# Tuning a nanobody against HypA

A lysine sits on a helix of the bacterial hydrogenase maturation factor HypA, offering a binder both a positive charge and a greasy stem. Beside it runs a strand whose backbone can pair with another protein's.

The target sequence is: MSLAMNIVELVSAKAQDAGGQRVTSVELEAGTLSGVMVEALVFCFEAAARNTLAEGARLEVREVEGCGRCQGCGHSFALDSLLAQCPQCGGYGVETLQGRELKVVSLTVDE

The starting nanobody is: EVQLVESGGGLVQPGGSLTLSCAASGSISSFYSMAWYRQAPGKKRELVAGINLDGFILYMDSVKGRFTISRDNAKNSVYLQMNSLRAEDTAVYYCAAGKRGVSGKYFDYWGQGTLVTVSS

The predicted pose of the binder on its target:
């Protein structure tokens, strides 16, 4: 719930800056390693948006799959945890290449 | 002095596509916001889409899903990919740039416009 409320606050502030226009959709980029449960966030967003400029807005979530690179051998692989072991060499020094994103990337407003 | 120059306008059939480009000339730091506006004959100029330096994008609902805005900060350029064009998209399209975010809808610099005509 608190993440959904933060998103609603952010987009409502931007809509207020745009002259109080109603928000019709929000595009969010969320990585699989962000700790965000997307389905729960979409549900909570609907509730959090009530009585705001974002009421009724569609939350569109673009998921970014986690990807890591082993710092020991350079192998790149799908990453579902920040504490991963390299499947190629067994090392634990894994650099996260993507999957931590959590960002409002676009907003659509009614004229 | 900063000048914005639009290009890519033209005549296109309904359902067609065009890409508009806008390049800033003169001595320029990167603009925080760049945007596209349009004005149809007899109508007020309206925002189409805007993009901030940090990548935040604002669209008007009437173009969402059909138009895509992007920018190239190294070239001080902004682009508008227009797909699934309709007769009501016919307008002169203007490039705008400024120091405030696009949601504030305040822009210091404007181009002279490029005409887009959507007609069969």

Residues are numbered sequentially along each chain, not by an antibody scheme, and belong to the binder unless marked as the target's. At the start, the binder's CDR2 pairs with target residues V105 to V109, while CDR3 meets the helix at target K14 and A18. Each mutant is made from, and compared with, the best design so far, called the parent sequence. All structures and outcomes are computed, and none has been confirmed by experiment.

1. Do F56Q and Y59S give better affinity than the parent sequence has? No, predicted affinity is far poorer. F56 rests against target K14, S106 and L107, and Y59 pairs with the strand through its backbone. The mutant cannot be placed reliably, so the loss of aromatic bulk is only a possible cause.

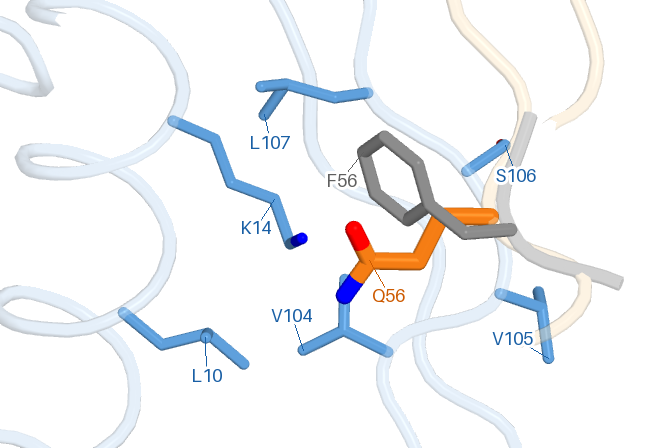
F56Q, overlaid on the parent's pose, with the old side chain gray, the new one orange and target L10, K14 and V104 to L107 blue. Only one of the repeated predictions is pictured each time, with dashes for its possible hydrogen bonds; the text follows the consensus of the predictions, so the two can differ.

2. Do I57L and K105E favour or disfavour binding? They are predicted to disfavour it. I57 lies against target S106, and K105 hydrogen-bonds to target Q21. With no trustworthy structure for the mutant, neither substitution can be singled out.

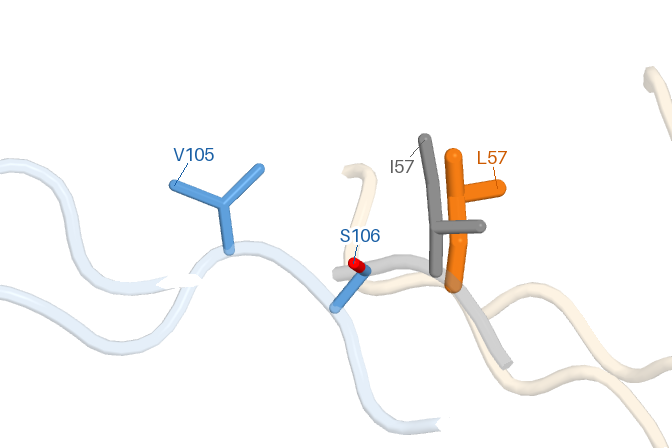
I57L beside target V105 and S106.

3. Suppose N52E and I57T were present: would the nanobody be a poorer binder? No, it is predicted to be a better one, and both are carried forward. N52 has no steady contact, whereas E52 forms a salt bridge with target K14. T57 keeps isoleucine's backbone pairing and adds hydrogen bonding to target S106. Either polar match could explain the gain, which comes despite S103 losing its hold on target K14 and A18.

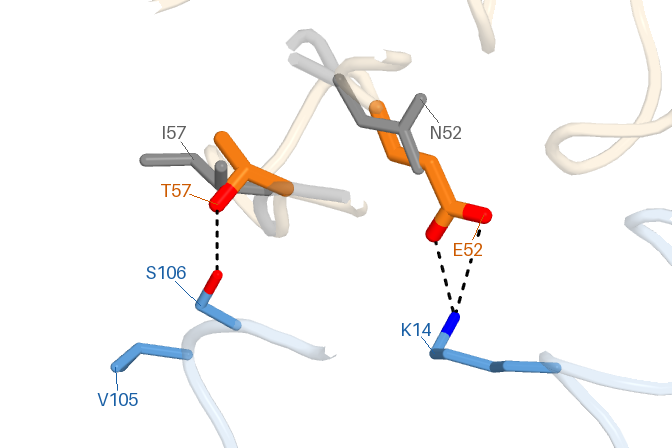
I57T and N52E with target K14, V105 and S106.

4. After F56Y and V102N, does the nanobody bind more or less avidly? Far less avidly, the prediction says. F56 nestles between target K14 and the strand, and V102 makes a backbone hydrogen bond to target A18. Tyrosine's hydroxyl may fit poorly there, but the mutant's pose is too uncertain to tell.

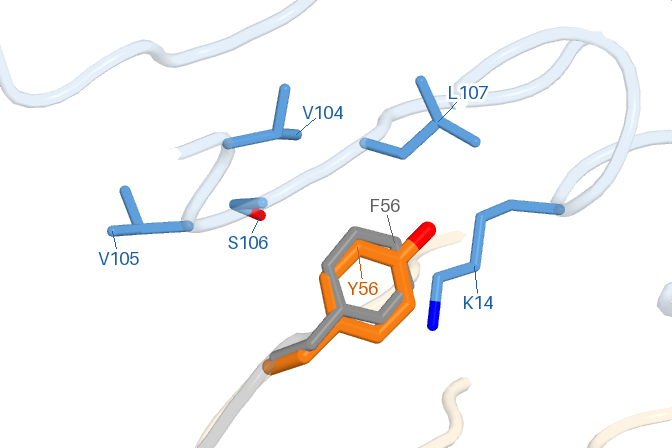
F56Y among target K14 and V104 to L107.

5. Do V102G and G104T improve affinity? No, computed affinity is about equal, and the parent sequence stays. G102 loses the backbone bond to target A18, while T104, like the glycine it replaces, only grazes the helix. That bond seems to contribute little here.

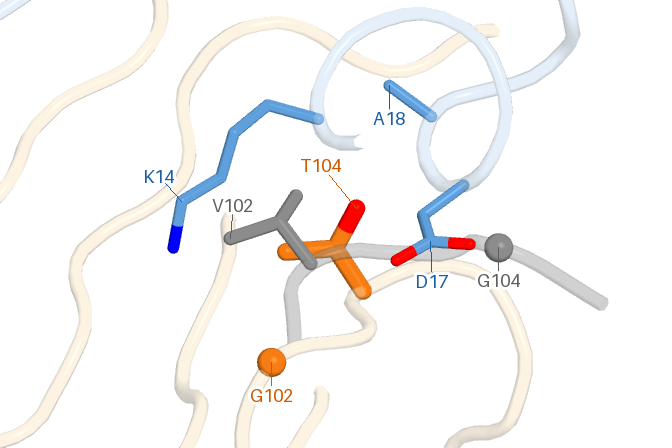
V102G and G104T near target K14, D17 and A18, with the parent overlaid on the new pose.

6. Is binding favoured or disfavoured by F56L, L58I and Y59L? It is disfavoured in the prediction. Of phenylalanine's partners, L56 keeps only target V104, and I58 loses target A18. L59 preserves the backbone pairing, but T57 no longer hydrogen-bonds to target S106. A generally looser fit along CDR2 probably accounts for the decline.

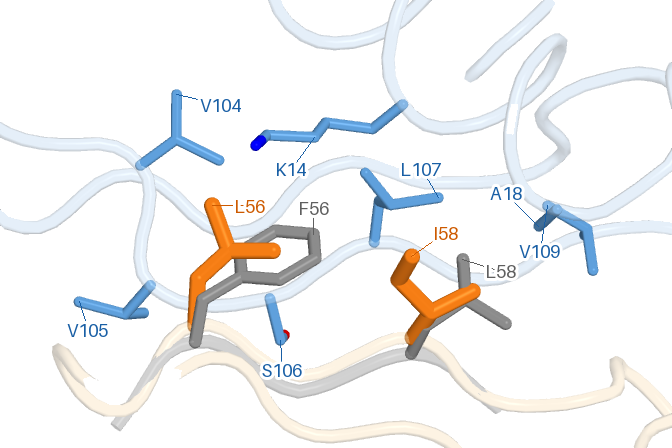
F56L and L58I with target K14, A18, V104 to L107 and V109.

7. With F56V and T57D, would this be a poorer binder? Yes, it is modelled as a far poorer one, with no dependable pose. Valine shrinks the side chain lying between helix and strand, and aspartate puts a charge where threonine bonds to target S106. Aspartate is also a poor strand former, so it may upset the backbone pairing.

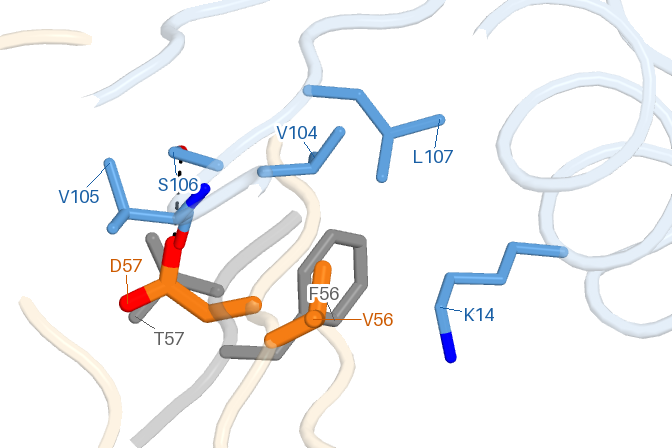
F56V and T57D against target K14 and V104 to L107.

8. After V102L and K105E, is binding more or less avid? More avid, by prediction, and both substitutions join the parent sequence. L102 only brushes target D17 and A18, without valine's backbone bond, and position 105 has no steady contact before or after. The contacts do not explain this gain.

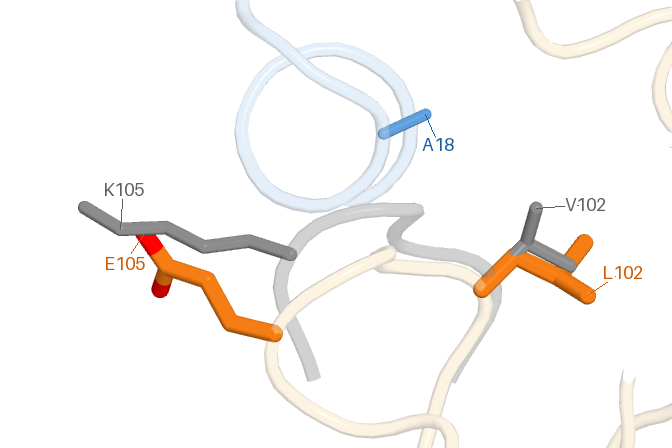
V102L and K105E, shown with target A18.

9. Do T57S and L102V give better affinity than the new parent sequence? No, modelled affinity is poorer. S57 keeps the backbone pairing but, despite its hydroxyl, loses the hydrogen bonding to target S106. Threonine's methyl may help aim that hydroxyl. V102 hardly reaches target A18, but it undoes part of the previous improvement and may share the blame.

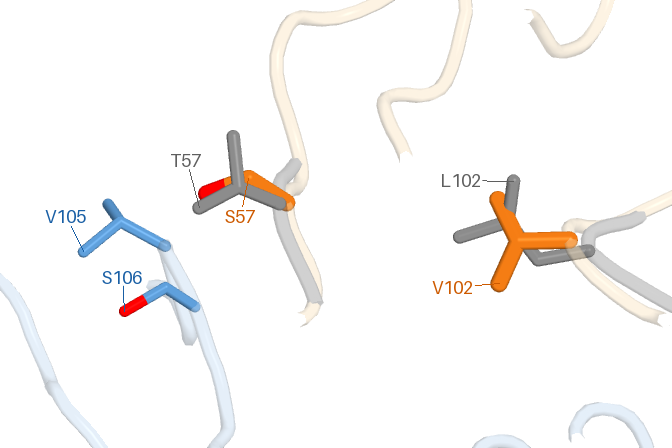
T57S and L102V, shown with target V105 and S106.

10. Do L58Y and Y59Q favour or disfavour binding? They are computed to disfavour it. Y58 adds target A18 to leucine's contacts, and Q59 gains hydrogen bonds to target S106, L107 and T108, while S103 loses its bond to target D17. The new polar contacts may not repay the cost of shedding water, though the cause is unclear.

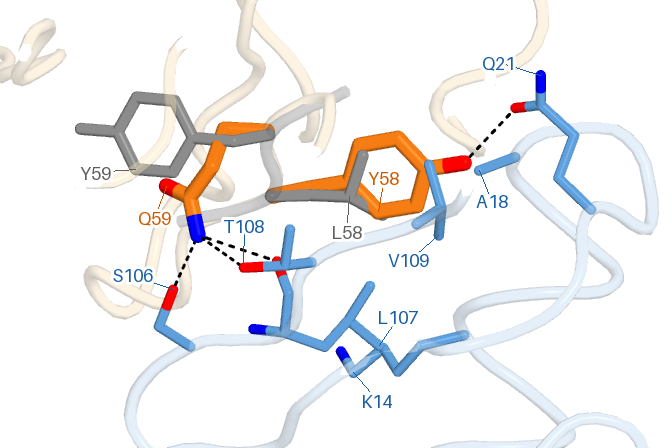
L58Y and Y59Q with target K14, A18, Q21 and S106 to V109.

11. Suppose R100G, S103A and F107L were present: would binding suffer? No, it is predicted to improve, and all three are kept. S103 hydrogen-bonds to the backbone of target D17, whereas A103 bonds to it backbone to backbone and settles against target A18. L102 now engages the same residues, and Y106 leans on target D17. Positions 100 and 107 have no steady contact either way, but any of the three substitutions might help seat CDR3 on the helix.

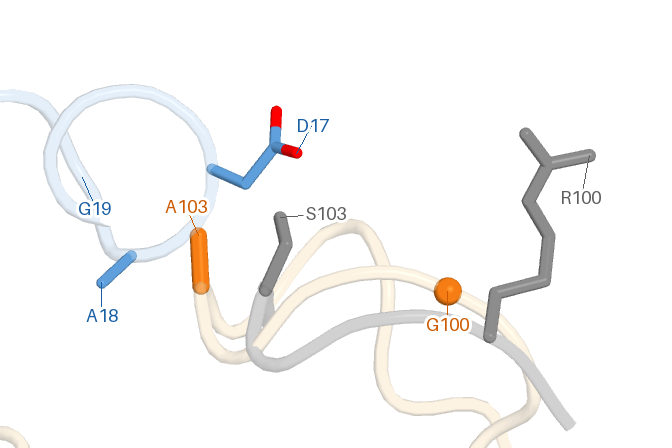
S103A and R100G, shown with target D17, A18 and G19.

12. After F56V and T57M, does the nanobody hold on more or less avidly? Apparently neither: predicted binding is about the same, and the parent sequence stays. V56 touches target K14 and V104 but gives up the ring's other strand contacts. M57 trades side-chain hydrogen bonding for packing against target V105 and S106, and D54 replaces E52 in the salt bridge to target K14. These shifts may compensate, and the tolerance of valine here casts suspicion on T57D in mutant 7.

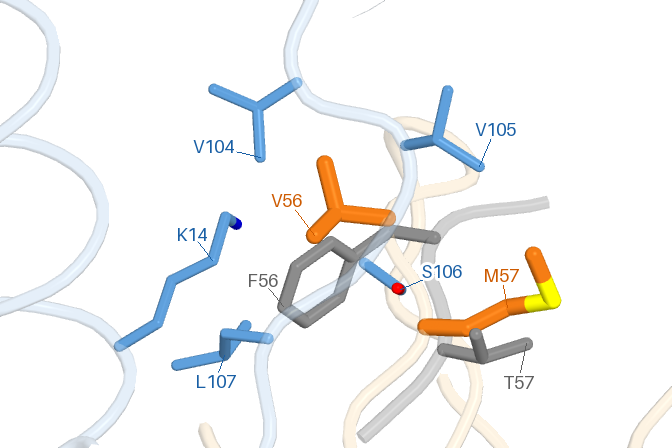
F56V and T57M among target K14 and V104 to L107.

13. Do G55Q, L102V and A103K raise affinity? No, it is expected to fall. Position 55 still only skims target V105, V102 and K103 keep the helix contacts, and K103 also reaches target G19. Nothing in these contacts accounts for the drop, although mutant 9 also restores V102 and also falls behind.

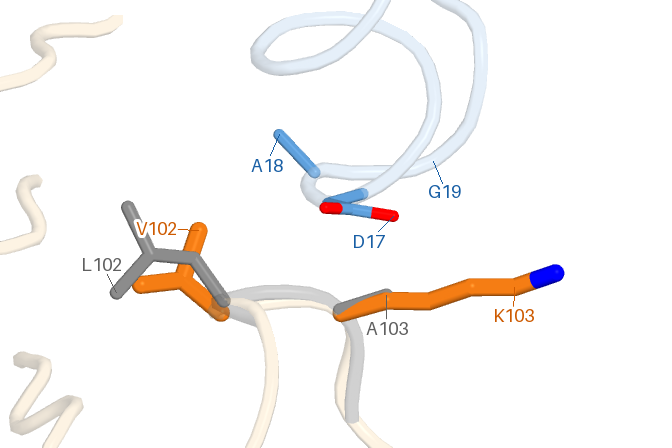
A103K and L102V beside target D17, A18 and G19.

14. Do T57Q and L58V help or hinder binding? They do neither in the prediction, and are not kept. Q57 retains the backbone pairing without bonding to target S106, and V58 exchanges target L107 for target A18 while staying on target V109. Threonine's extra hydrogen bonding thus looks dispensable in this combination.

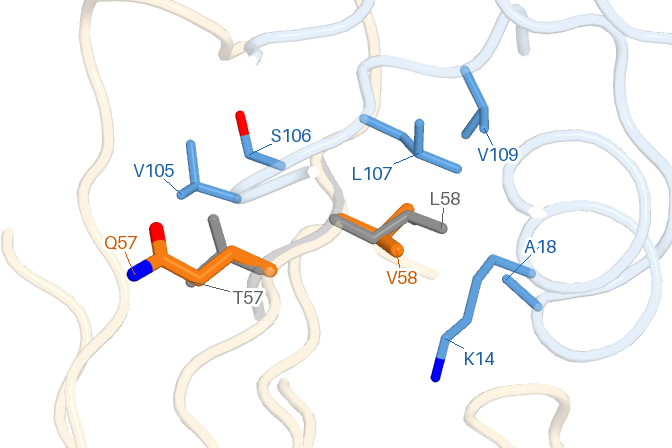
L58V and T57Q with target K14, A18, V105 to L107 and V109.

15. Would L58W and L102Y make this a poorer binder? Yes, a far poorer one, as modelled. W58 keeps leucine's contacts and extends to target K14, A15 and A18. Meanwhile Y102, A103 and Y106 lose their grip on the helix. Tryptophan may crowd CDR3 away, or tyrosine may not fit at 102.

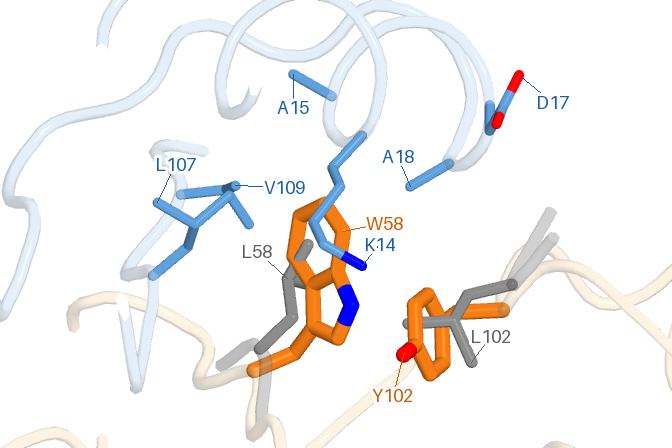
L58W and L102Y with target K14, A15, D17, A18, L107 and V109.

16. After F56L, L58S and Y59L, is the target bound more or less avidly? Far less avidly, the computation suggests, and no reliable pose emerges. Mutant 6, with isoleucine at 58 on an earlier parent sequence, suffers less. Serine plausibly fails to cover the hydrophobic target L107 and V109 as leucine does.

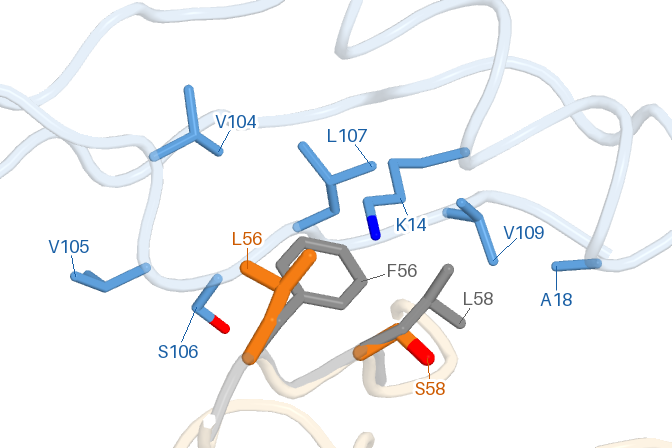
F56L and L58S, overlaid on the parent's pose, near target K14, A18, V104 to L107 and V109.

17. Do F56P and L58F give better affinity than the parent sequence has? No, predicted affinity is far poorer. Proline removes the aromatic ring next to target K14 and constrains the backbone beside the paired strand, while phenylalanine adds bulk over target L107 and V109. Either could be responsible, and the mutant's placement is too doubtful to decide.

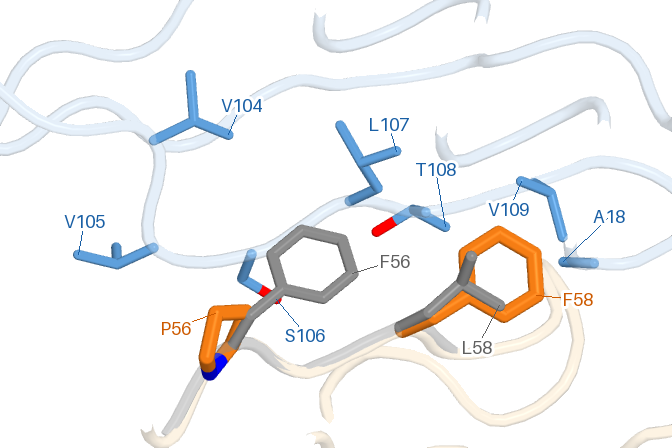
L58F and F56P with target A18 and V104 to V109.

The best design is mutant 11, which carries N52E, I57T, R100G, V102L, S103A, K105E and F107L. It is predicted to bind far better than the starting nanobody, and its interface is modelled with confidence.

Its sequence is: EVQLVESGGGLVQPGGSLTLSCAASGSISSFYSMAWYRQAPGKKRELVAGIELDGFTLYMDSVKGRFTISRDNAKNSVYLQMNSLRAEDTAVYYCAAGKGGLAGEYLDYWGQGTLVTVSS

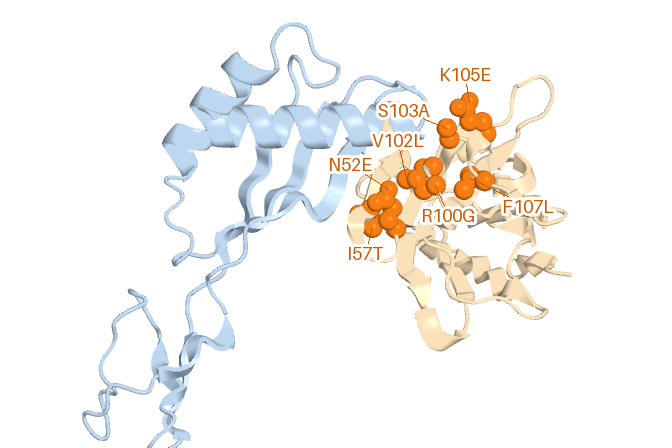
The final complex, with HypA pale blue, the nanobody pale orange and the side chains that differ from the start as orange spheres.

The predictions favour a binder that pairs with HypA's strand and also holds the neighbouring helix. The backbones of positions 57, 59 and 61 bond to target V105, L107 and V109. Threonine suits 57, where it meets target S106, though methionine and glutamine are tolerated in the combinations tried. Position 56 does well with phenylalanine, with valine matching it only alongside M57. Position 58 prefers a modest aliphatic side chain such as leucine, and every mutant that replaces Y59 fares worse, always in company with other substitutions.

On the helix side, the favoured design has an acidic residue within reach of target K14, and leucine and alanine at 102 and 103 against target D17 and A18. The predictions argue against polar residues or proline at 56, aspartate at 57, and aromatics or serine at 58, although none of these is tested alone. They also caution against chasing extra contacts in CDR2 when CDR3 loses its hold on the helix in exchange.